The target was an adenylate cyclase from Alkalibacterium, possibly a single domain of it, with the sequence: MNQEIEIEFKNLLNATEYARLKTDFFGADASGFKQTNTYFDTTDEALRRSACALRIRVKKDEAEITLKTPFKGHHKEWNLPLNHSEAIKTINASIFELPPSLTSFIREELELEITQVKKIAELTTERLERPYENCLLVLDRSWYSNTTDYELELESPSIETGNTVFNSLLHTYGIPVRKTPNKIKRAVSAHLNG

The starting design was a 79-residue minibinder with the sequence: DEVREALYDIFDEQFGITESNPDLEDYVDQIFRDRKYISGGDALVRVLRSIGFDVDPNDVLMNYLANRLDDLFDFYYDQ

Structure prediction before any mutation:
Amino acid sequence: MNQEIEIEFKNLLNATEYARLKTDFFGADASGFKQTNTYFDTTDEALRRSACALRIRVKKDEAEITLKTPFKGHHKEWNLPLNHSEAIKTINASIFELPPSLTSFIREELELEITQVKKIAELTTERLERPYENCLLVLDRSWYSNTTDYELELESPSIETGNTVFNSLLHTYGIPVRKTPNKIKRAVSAHLNG
Amino acid sequence: DEVREALYDIFDEQFGITESNPDLEDYVDQIFRDRKYISGGDALVRVLRSIGFDVDPNDVLMNYLANRLDDLFDFYYDQ
């Protein structure tokens, strides 16, 4: 939260690897919080063309809007809490009218005039997370377009720490290194192909 | 543009190749050319090997760099 740059190691898992990690770090019967991420862009994909992603995340009792923008090979986040019931109405609507503060931010940072966007993808993730070795260990199970996948993530204060801890995790569990496209790319690709 | 900045940082921070190296621009340009046929991460590995680095794409650090680079290439900056 207080770091300027997010450093995240990630690796797709198969169902067996997910189950083993879940059992060892959380307990076989653990339940994570579910969240639904709905992604938005303009019809001409103005945010995509600027390497940005705009989402509304809905949890049981909370919601927030997030804009991710590129920053020196990493990402910056602009976040705004939303009223939960209003967020539900928004993700079910045809058009999302952006808050003025977000419109101003986009104008200032991206030199774009965006006031309205539409839904482009939706995915639901059950997330388990805990502190681990000065990092944050995360297990995700995600559902989109009739697909389920599993992901191990490690949020780290530095590349060196993350590399050491993640390497140890994968080695201990016999998990091969796997390319892991981001969740929005996987969800959008599945939607288009489905 | 954004991807070039990330590549300059990767070369500097992870491989010690700074702006003072006269070949840096050529290495970055080669990654953009190769990306048309292979992933950005695979292109990075190819160029690093051509320079003489013994890199393994199955290494955790290399996978992190490749995932980061591919996320930037996959975002909406280039048609």

The site spanned a target strand (Ile7 to Asn11), a helix bearing Ile159, Asn163, Phe166 and Asn167, and a lysine-rich stretch from Val177 to Lys185, along with loops around Ala51 and Gly73. The binder met it mainly through its fourth helix and the tail that followed. All structures and effects on binding described here came from computational prediction, not from experiments. Each design was made from, and compared with, the best one so far, termed the template.

## Design 1: Arg68→His

Arg68→His, in the binder's fourth helix, was predicted to be beneficial. The arginine had hydrogen-bonded to the backbone of target Gly73 and lain against His74, whereas the histidine made no persistent contact. The contacts did not explain the gain, although shedding a positive charge may have suited this lysine-rich site. His68 was carried forward.

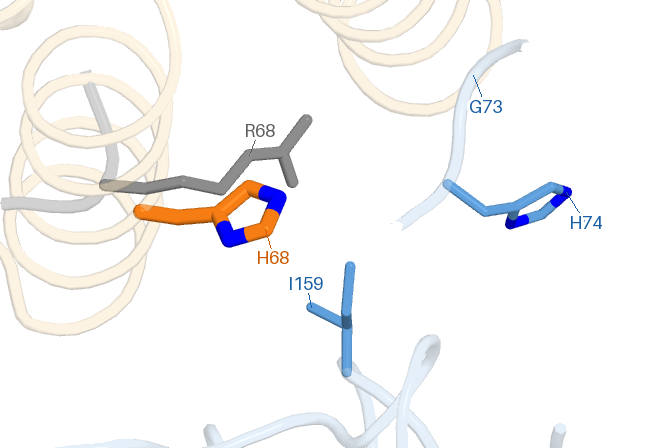
Arg68→His near target Gly73, His74 and Ile159, with the old side chain in gray, the new one in orange and target residues in blue. Throughout, dashed lines are the polar contacts of just the one model drawn; the text counts only contacts that most of the models share.

## Design 2: Val60→Leu and Tyr76→Leu

Together, Val60→Leu and Tyr76→Leu ranked far lower than the template. Val60, in the fourth helix, had nestled against target Phe9, Phe166 and Asn167, while Tyr76 in the tail had only grazed Gly73. The new complex could not be modelled reliably. Leucine may have been too long for the space around Val60, but the two substitutions could not be separated.

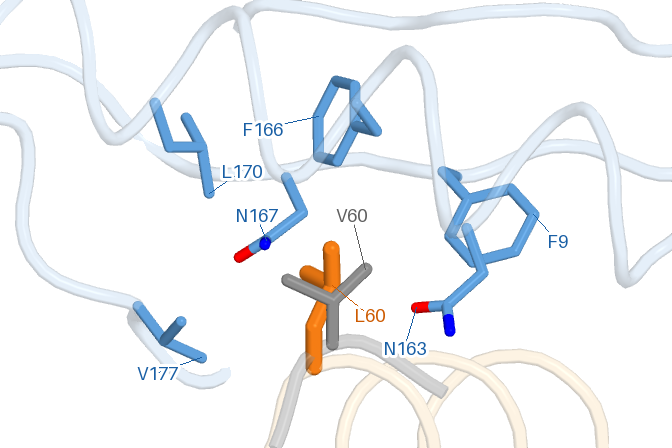
Val60→Leu among target Phe9, Phe166, Asn167 and neighboring residues.

## Design 3: Asp70→Thr and Phe75→Leu

Asp70→Thr with Phe75→Leu was computed to be unfavorable. In the tail, Phe75 had rested on target His75, a contact that leucine did not maintain. Helical position 70 stayed peripheral, brushing Lys179 as aspartate and Lys185 as threonine, and binder Ser39 lost its hydrogen bond to Lys179. Removing either the aromatic ring or an acid near lysines could have been responsible.

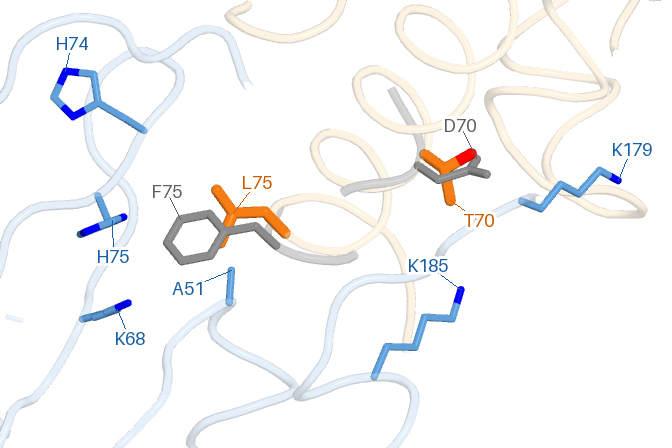
Phe75→Leu and Asp70→Thr with target Ala51, His75, Lys179 and Lys185.

## Design 4: Asn63→Gln and Asp74→Gln

Asn63→Gln and Asp74→Gln were jointly predicted to diminish binding sharply. In the fourth helix, Gln63 kept the contact with target Val177 but lost the hydrogen bond to the Arg178 backbone. In the tail, Asp74 had formed a salt bridge with Lys185 and a hydrogen bond with Asn182, residues that the uncharged glutamine hardly reached.

The binder also shifted, breaking the bonds from its Ser39 and Asp42 to Lys179 and from its Asn67 to the Thr180 backbone. These polar interactions appeared to depend on one another.

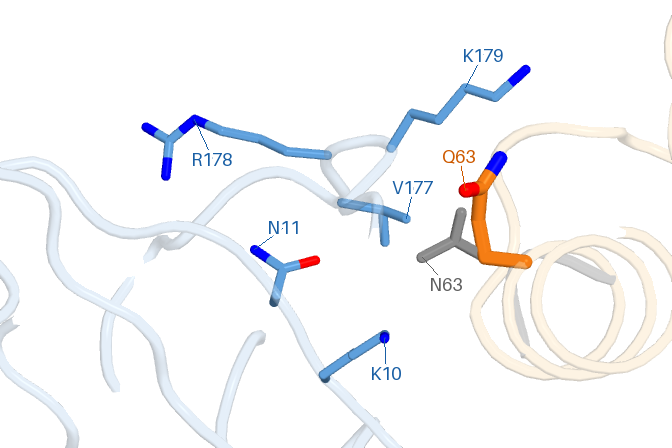
Asn63→Gln beside target Val177, Arg178 and Lys179.

## Design 5: Tyr64→Trp

On its own, Tyr64→Trp was predicted to be strongly deleterious. Tyr64, in the fourth helix, had covered target Ile7, Glu8, Phe9 and Ile159. Tryptophan retained the hydrophobic partners and hydrogen-bonded to the Glu8 backbone, but binder Asp74 no longer lay against Lys185. The larger ring may have altered how the helix sat, at a cost the new bond could not repay.

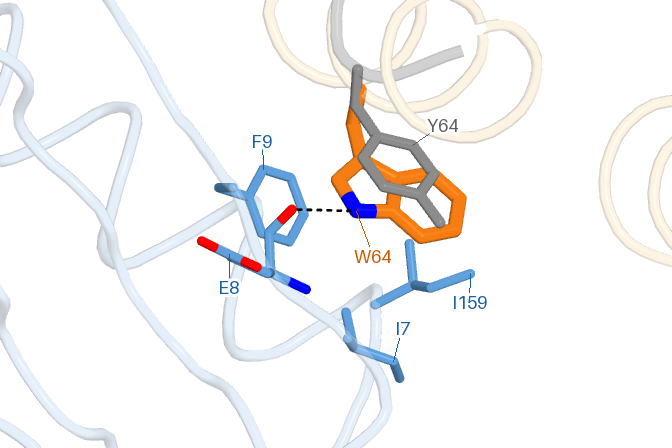
Tyr64→Trp against target Ile7, Glu8, Phe9 and Ile159.

## Design 6: Leu72→Gln and Gln79→Asn

The pair Leu72→Gln and Gln79→Asn ranked higher than the template. Neither residue at helical position 72 held a lasting target contact. The terminal residue, which had skimmed target Arg48, now lay loosely near Arg57, Leu123, Lys183 and Ile184, and binder Tyr77 gained packing against Ile184. A better-seated tail was a plausible cause, though neither substitution could be credited alone. Both joined His68 in the new template.

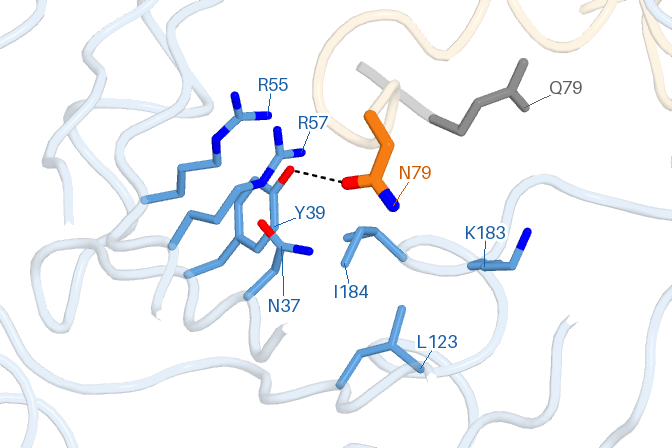
Gln79→Asn near target Arg57, Leu123, Lys183 and Ile184, with the old binder superimposed on the new pose.

## Design 7: Met62→Leu

Met62→Leu was computed to be unfavorable. Although it belonged to the fourth helix, position 62 engaged the target with neither side chain. Binder Asn67 lost its packing on target Thr180, which suggested an indirect effect, perhaps through the way the branched leucine supported the helix.

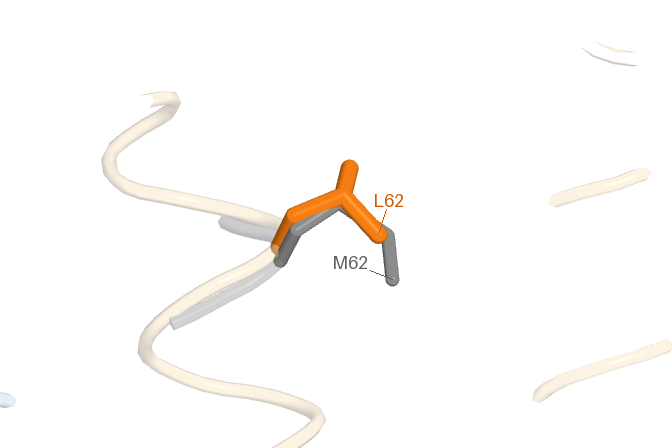
Met62→Leu, with no target residue close enough to be shown.

## Design 8: Asp59→Pro and His68→Leu

Combining Asp59→Pro with His68→Leu was predicted to be highly deleterious. Proline, just before the fourth helix, pressed on target Val177, which aspartate had only brushed; Leu68, like histidine, had no regular partner. Binder Asp71 gained a hydrogen bond to Asn182, but Asn67 lost packing on Thr180 and Asp74 on Lys185. Aspartate often caps the start of a helix, so proline may have disturbed the geometry there, though it was not tested alone.

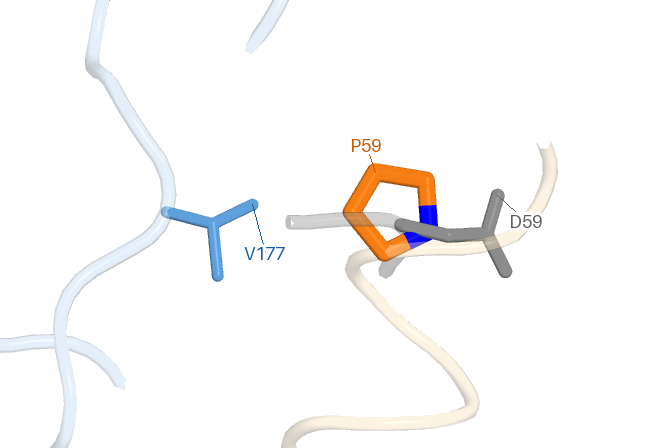
Asp59→Pro next to target Val177.

## Design 9: Arg33→Glu

Arg33→Glu was predicted to be neutral. This position in the second helix had no sustained target contact before or after, probably explaining why even a charge reversal was tolerated. The template was kept.

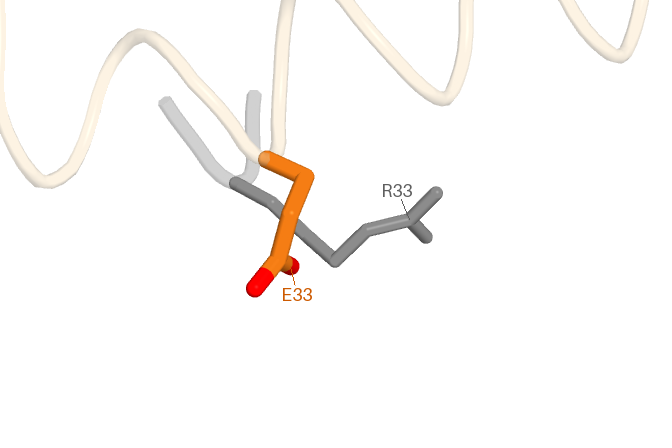
Arg33→Glu, with no target residue near enough to be drawn.

## Design 10: Arg46→Ser and His68→Leu

The design carrying Arg46→Ser and His68→Leu ranked lower. Neither position, in the third and fourth helices respectively, held the target before or after, so contacts offered no explanation. Leu68 had now appeared in two lower-ranked designs, which cast suspicion on it, but each time it had a companion substitution.

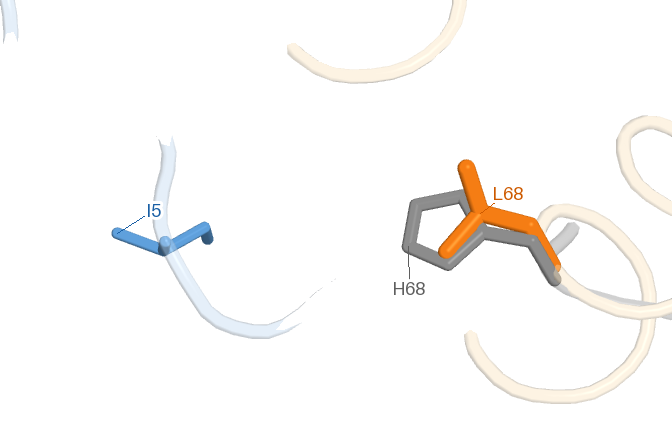
His68→Leu with target Ile5.

## Design 11: Asp71→Glu and Asp74→Glu

Lengthening two acids, through Asp71→Glu and Asp74→Glu, was predicted to diminish binding. The salt bridges survived, from position 71 in the fourth helix to target Lys10 and from position 74 to Lys185. However, binder Asn67 lost packing on Thr180, and Tyr77 on Ile184. Charge alone seemed insufficient: the shorter aspartates may have held the helix end and tail closer to the target.

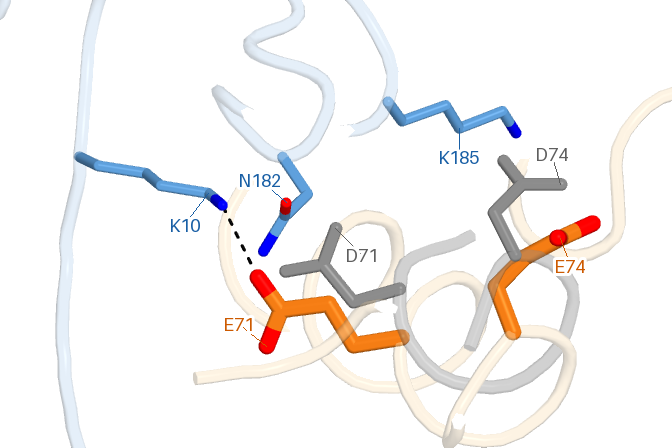
Asp71→Glu and Asp74→Glu with target Lys10, Asn182 and Lys185.

## Design 12: Glu2→Asn and Val60→His

Glu2→Asn together with Val60→His was computed to be very unfavorable. The first helix gained contacts: where Glu2 had simply rested on target Gly73, Asn2 also reached Pro70 and hydrogen-bonded to the backbones of Phe71, Gly73 and His74. His60, however, left Phe9 and Phe166 for Leu170 and Val177, while hydrogen-bonding to Asn167.

Binder Asn63 also lost its bond to the Arg178 backbone, and packing by Asn67 and Tyr77 was reduced. A bulkier, polar residue at position 60 may have unseated the helix, although the role of Asn2 remained unresolved.

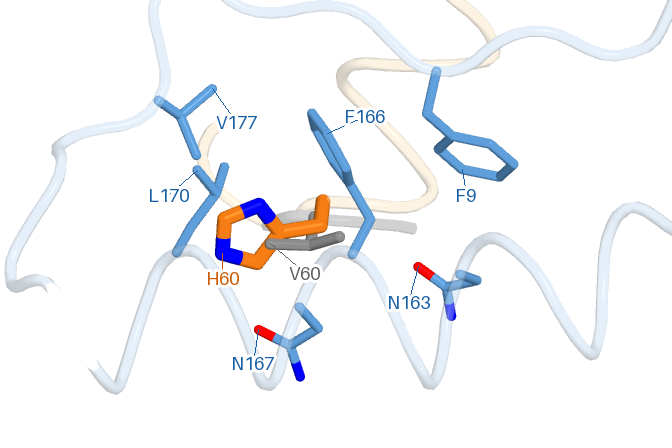
Val60→His amid target Phe9, Phe166, Asn167, Leu170 and Val177.

## Design 13: Tyr77→Ile

The tail substitution Tyr77→Ile ranked much lower. Tyrosine had hydrogen-bonded to target Arg48 and lain against Arg48, Ile184 and Val188; isoleucine kept none of this. Binder Phe75 moved from target His75 to Arg48, and a new salt bridge between binder Asp70 and Lys179 did not compensate. The patch apparently needed the reach and polar tip of tyrosine, not merely a hydrophobic group.

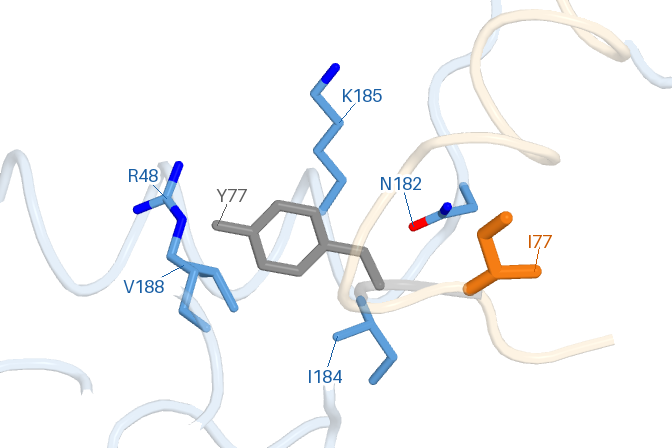
Tyr77→Ile facing target Arg48, Ile184 and Val188.

## Design 14: Asn67→Asp

A large penalty was predicted for Asn67→Asp in the fourth helix. Like asparagine, aspartate sat against target Lys10 and Thr180 and hydrogen-bonded to the Thr180 backbone, and binder Gln14 even gained a contact with Ile159. The contacts therefore left the result unexplained. Possibly the cost lay in partly burying a charge, or in losing the amide's ability to donate hydrogen bonds.

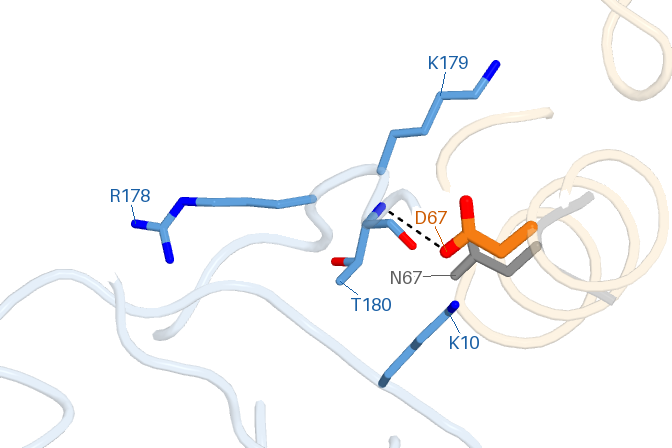
Asn67→Asp beside target Lys10 and Thr180.

## Design 15: Asp71→Asn and Phe75→Asp

Asp71→Asn paired with Phe75→Asp was predicted to diminish binding greatly. Position 71 exchanged its salt bridge with target Lys10 for a hydrogen bond to Asn182. Position 75 gave up its packing on target Ala51 and His75, and instead made a backbone hydrogen bond to Lys68. The new bonds seemed poor replacements for an ion pair and an aromatic contact, though the share of each loss was unknown.

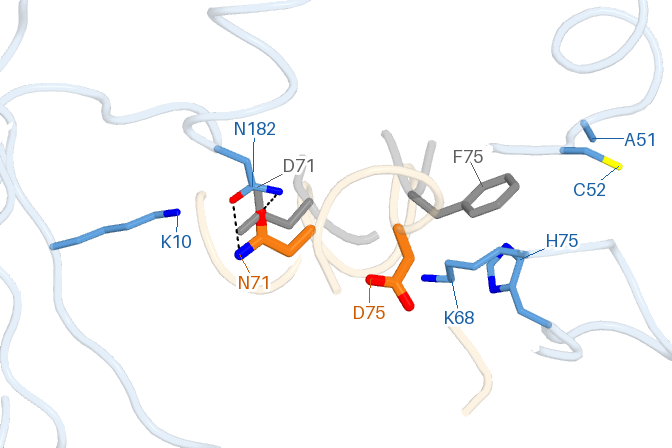
Phe75→Asp and Asp71→Asn with target Lys10, Ala51, Lys68, His75 and Asn182.

## Design 16: Asp23→Leu and Asn58→Glu

Asp23→Leu with Asn58→Glu ranked about level with the template, which was retained. Position 23, in the second helix, stayed out of the interface, and loop position 58 only skirted target Val177 with either side chain. Such peripheral sites appeared to have little influence.

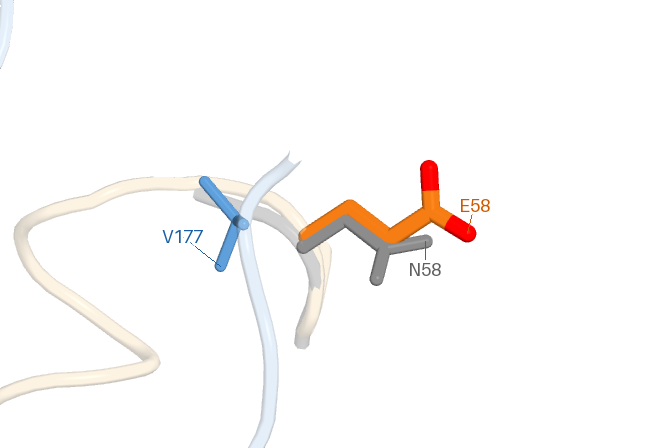
Asn58→Glu near target Val177.

## Design 17: Asp42→Trp and Tyr77→Ser

The combination of Asp42→Trp and Tyr77→Ser was computed to be unfavorable. Tryptophan removed the third helix's salt bridge to target Lys179, and serine abandoned Arg48, Ile184 and Val188, making a backbone hydrogen bond to Lys68 instead. Binder Asp74 lost its salt bridge to Lys185, and Phe75 left target His75 while gaining Cys52.

New hydrogen bonds from binder Asp71 and Asp74 to Asn182 may have softened the decline, which was smaller than with Ile77. The result again suggested that tyrosine organized the tail, although the loss of Asp42 could also have contributed.

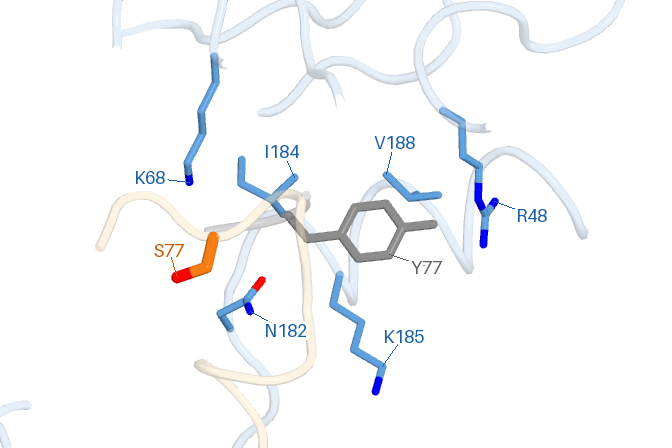
Tyr77→Ser with target Arg48, Lys68, Ile184 and Val188.

## Design 18: Val60→Ile

Val60→Ile was predicted to be deleterious. Isoleucine kept the contacts with target Phe9, Phe166 and Asn167 and added Leu170 and Val177, yet binder Tyr77 lost its packing on Ile184. Even one extra carbon may have displaced the helix and its tail. A tight size limit would also fit the paired designs containing Leu60 and His60.

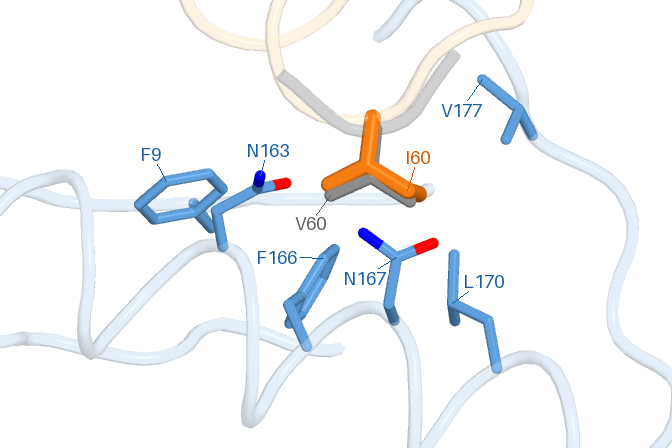
Val60→Ile against target Phe9, Phe166, Asn167, Leu170 and Val177.

## What the predictions favored

Design 6 was the best overall. It carried Arg68→His, Leu72→Gln and Gln79→Asn, ranked higher than the starting design, and had a confidently predicted interface.

Its sequence was: DEVREALYDIFDEQFGITESNPDLEDYVDQIFRDRKYISGGDALVRVLRSIGFDVDPNDVLMNYLANHLDDQFDFYYDN

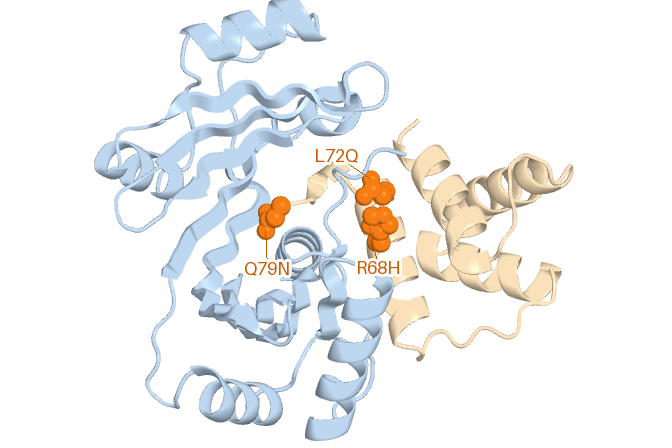
The final complex, with the target in pale blue, the binder in pale orange and the side chains that differed from the start as orange spheres.

The predictions favored closely fitted nonpolar contacts: a small valine at binder position 60 against target Phe9 and Phe166, and tyrosine at 64 over Ile7, Phe9 and Ile159. In the tail they favored tyrosine at 77 for Arg48, Ile184 and Val188 and, on the evidence of paired substitutions only, phenylalanine at 75 for target Ala51 and His75.

The preferred polar side chains were short. Neutral asparagines at binder positions 63 and 67 bonded to the backbones of target Arg178 and Thr180, while aspartates at 42, 71 and 74 paired with Lys179, Lys10 and Lys185, with Ser39 also engaging Lys179. Of these, only position 67 was tested alone. Away from the main contacts, histidine at 68 and methionine at 62 were preferred, whereas positions 23, 33 and 58 accepted the changes tried.

The predictions argued against extra bulk at 60 or 64, a negative charge at 67, replacing the tail's aromatic rings at 75 and 77, and lengthening or neutralizing the lysine-facing aspartates. Additional contacts were a poor guide on this target, since they often came with the loss of existing ones elsewhere.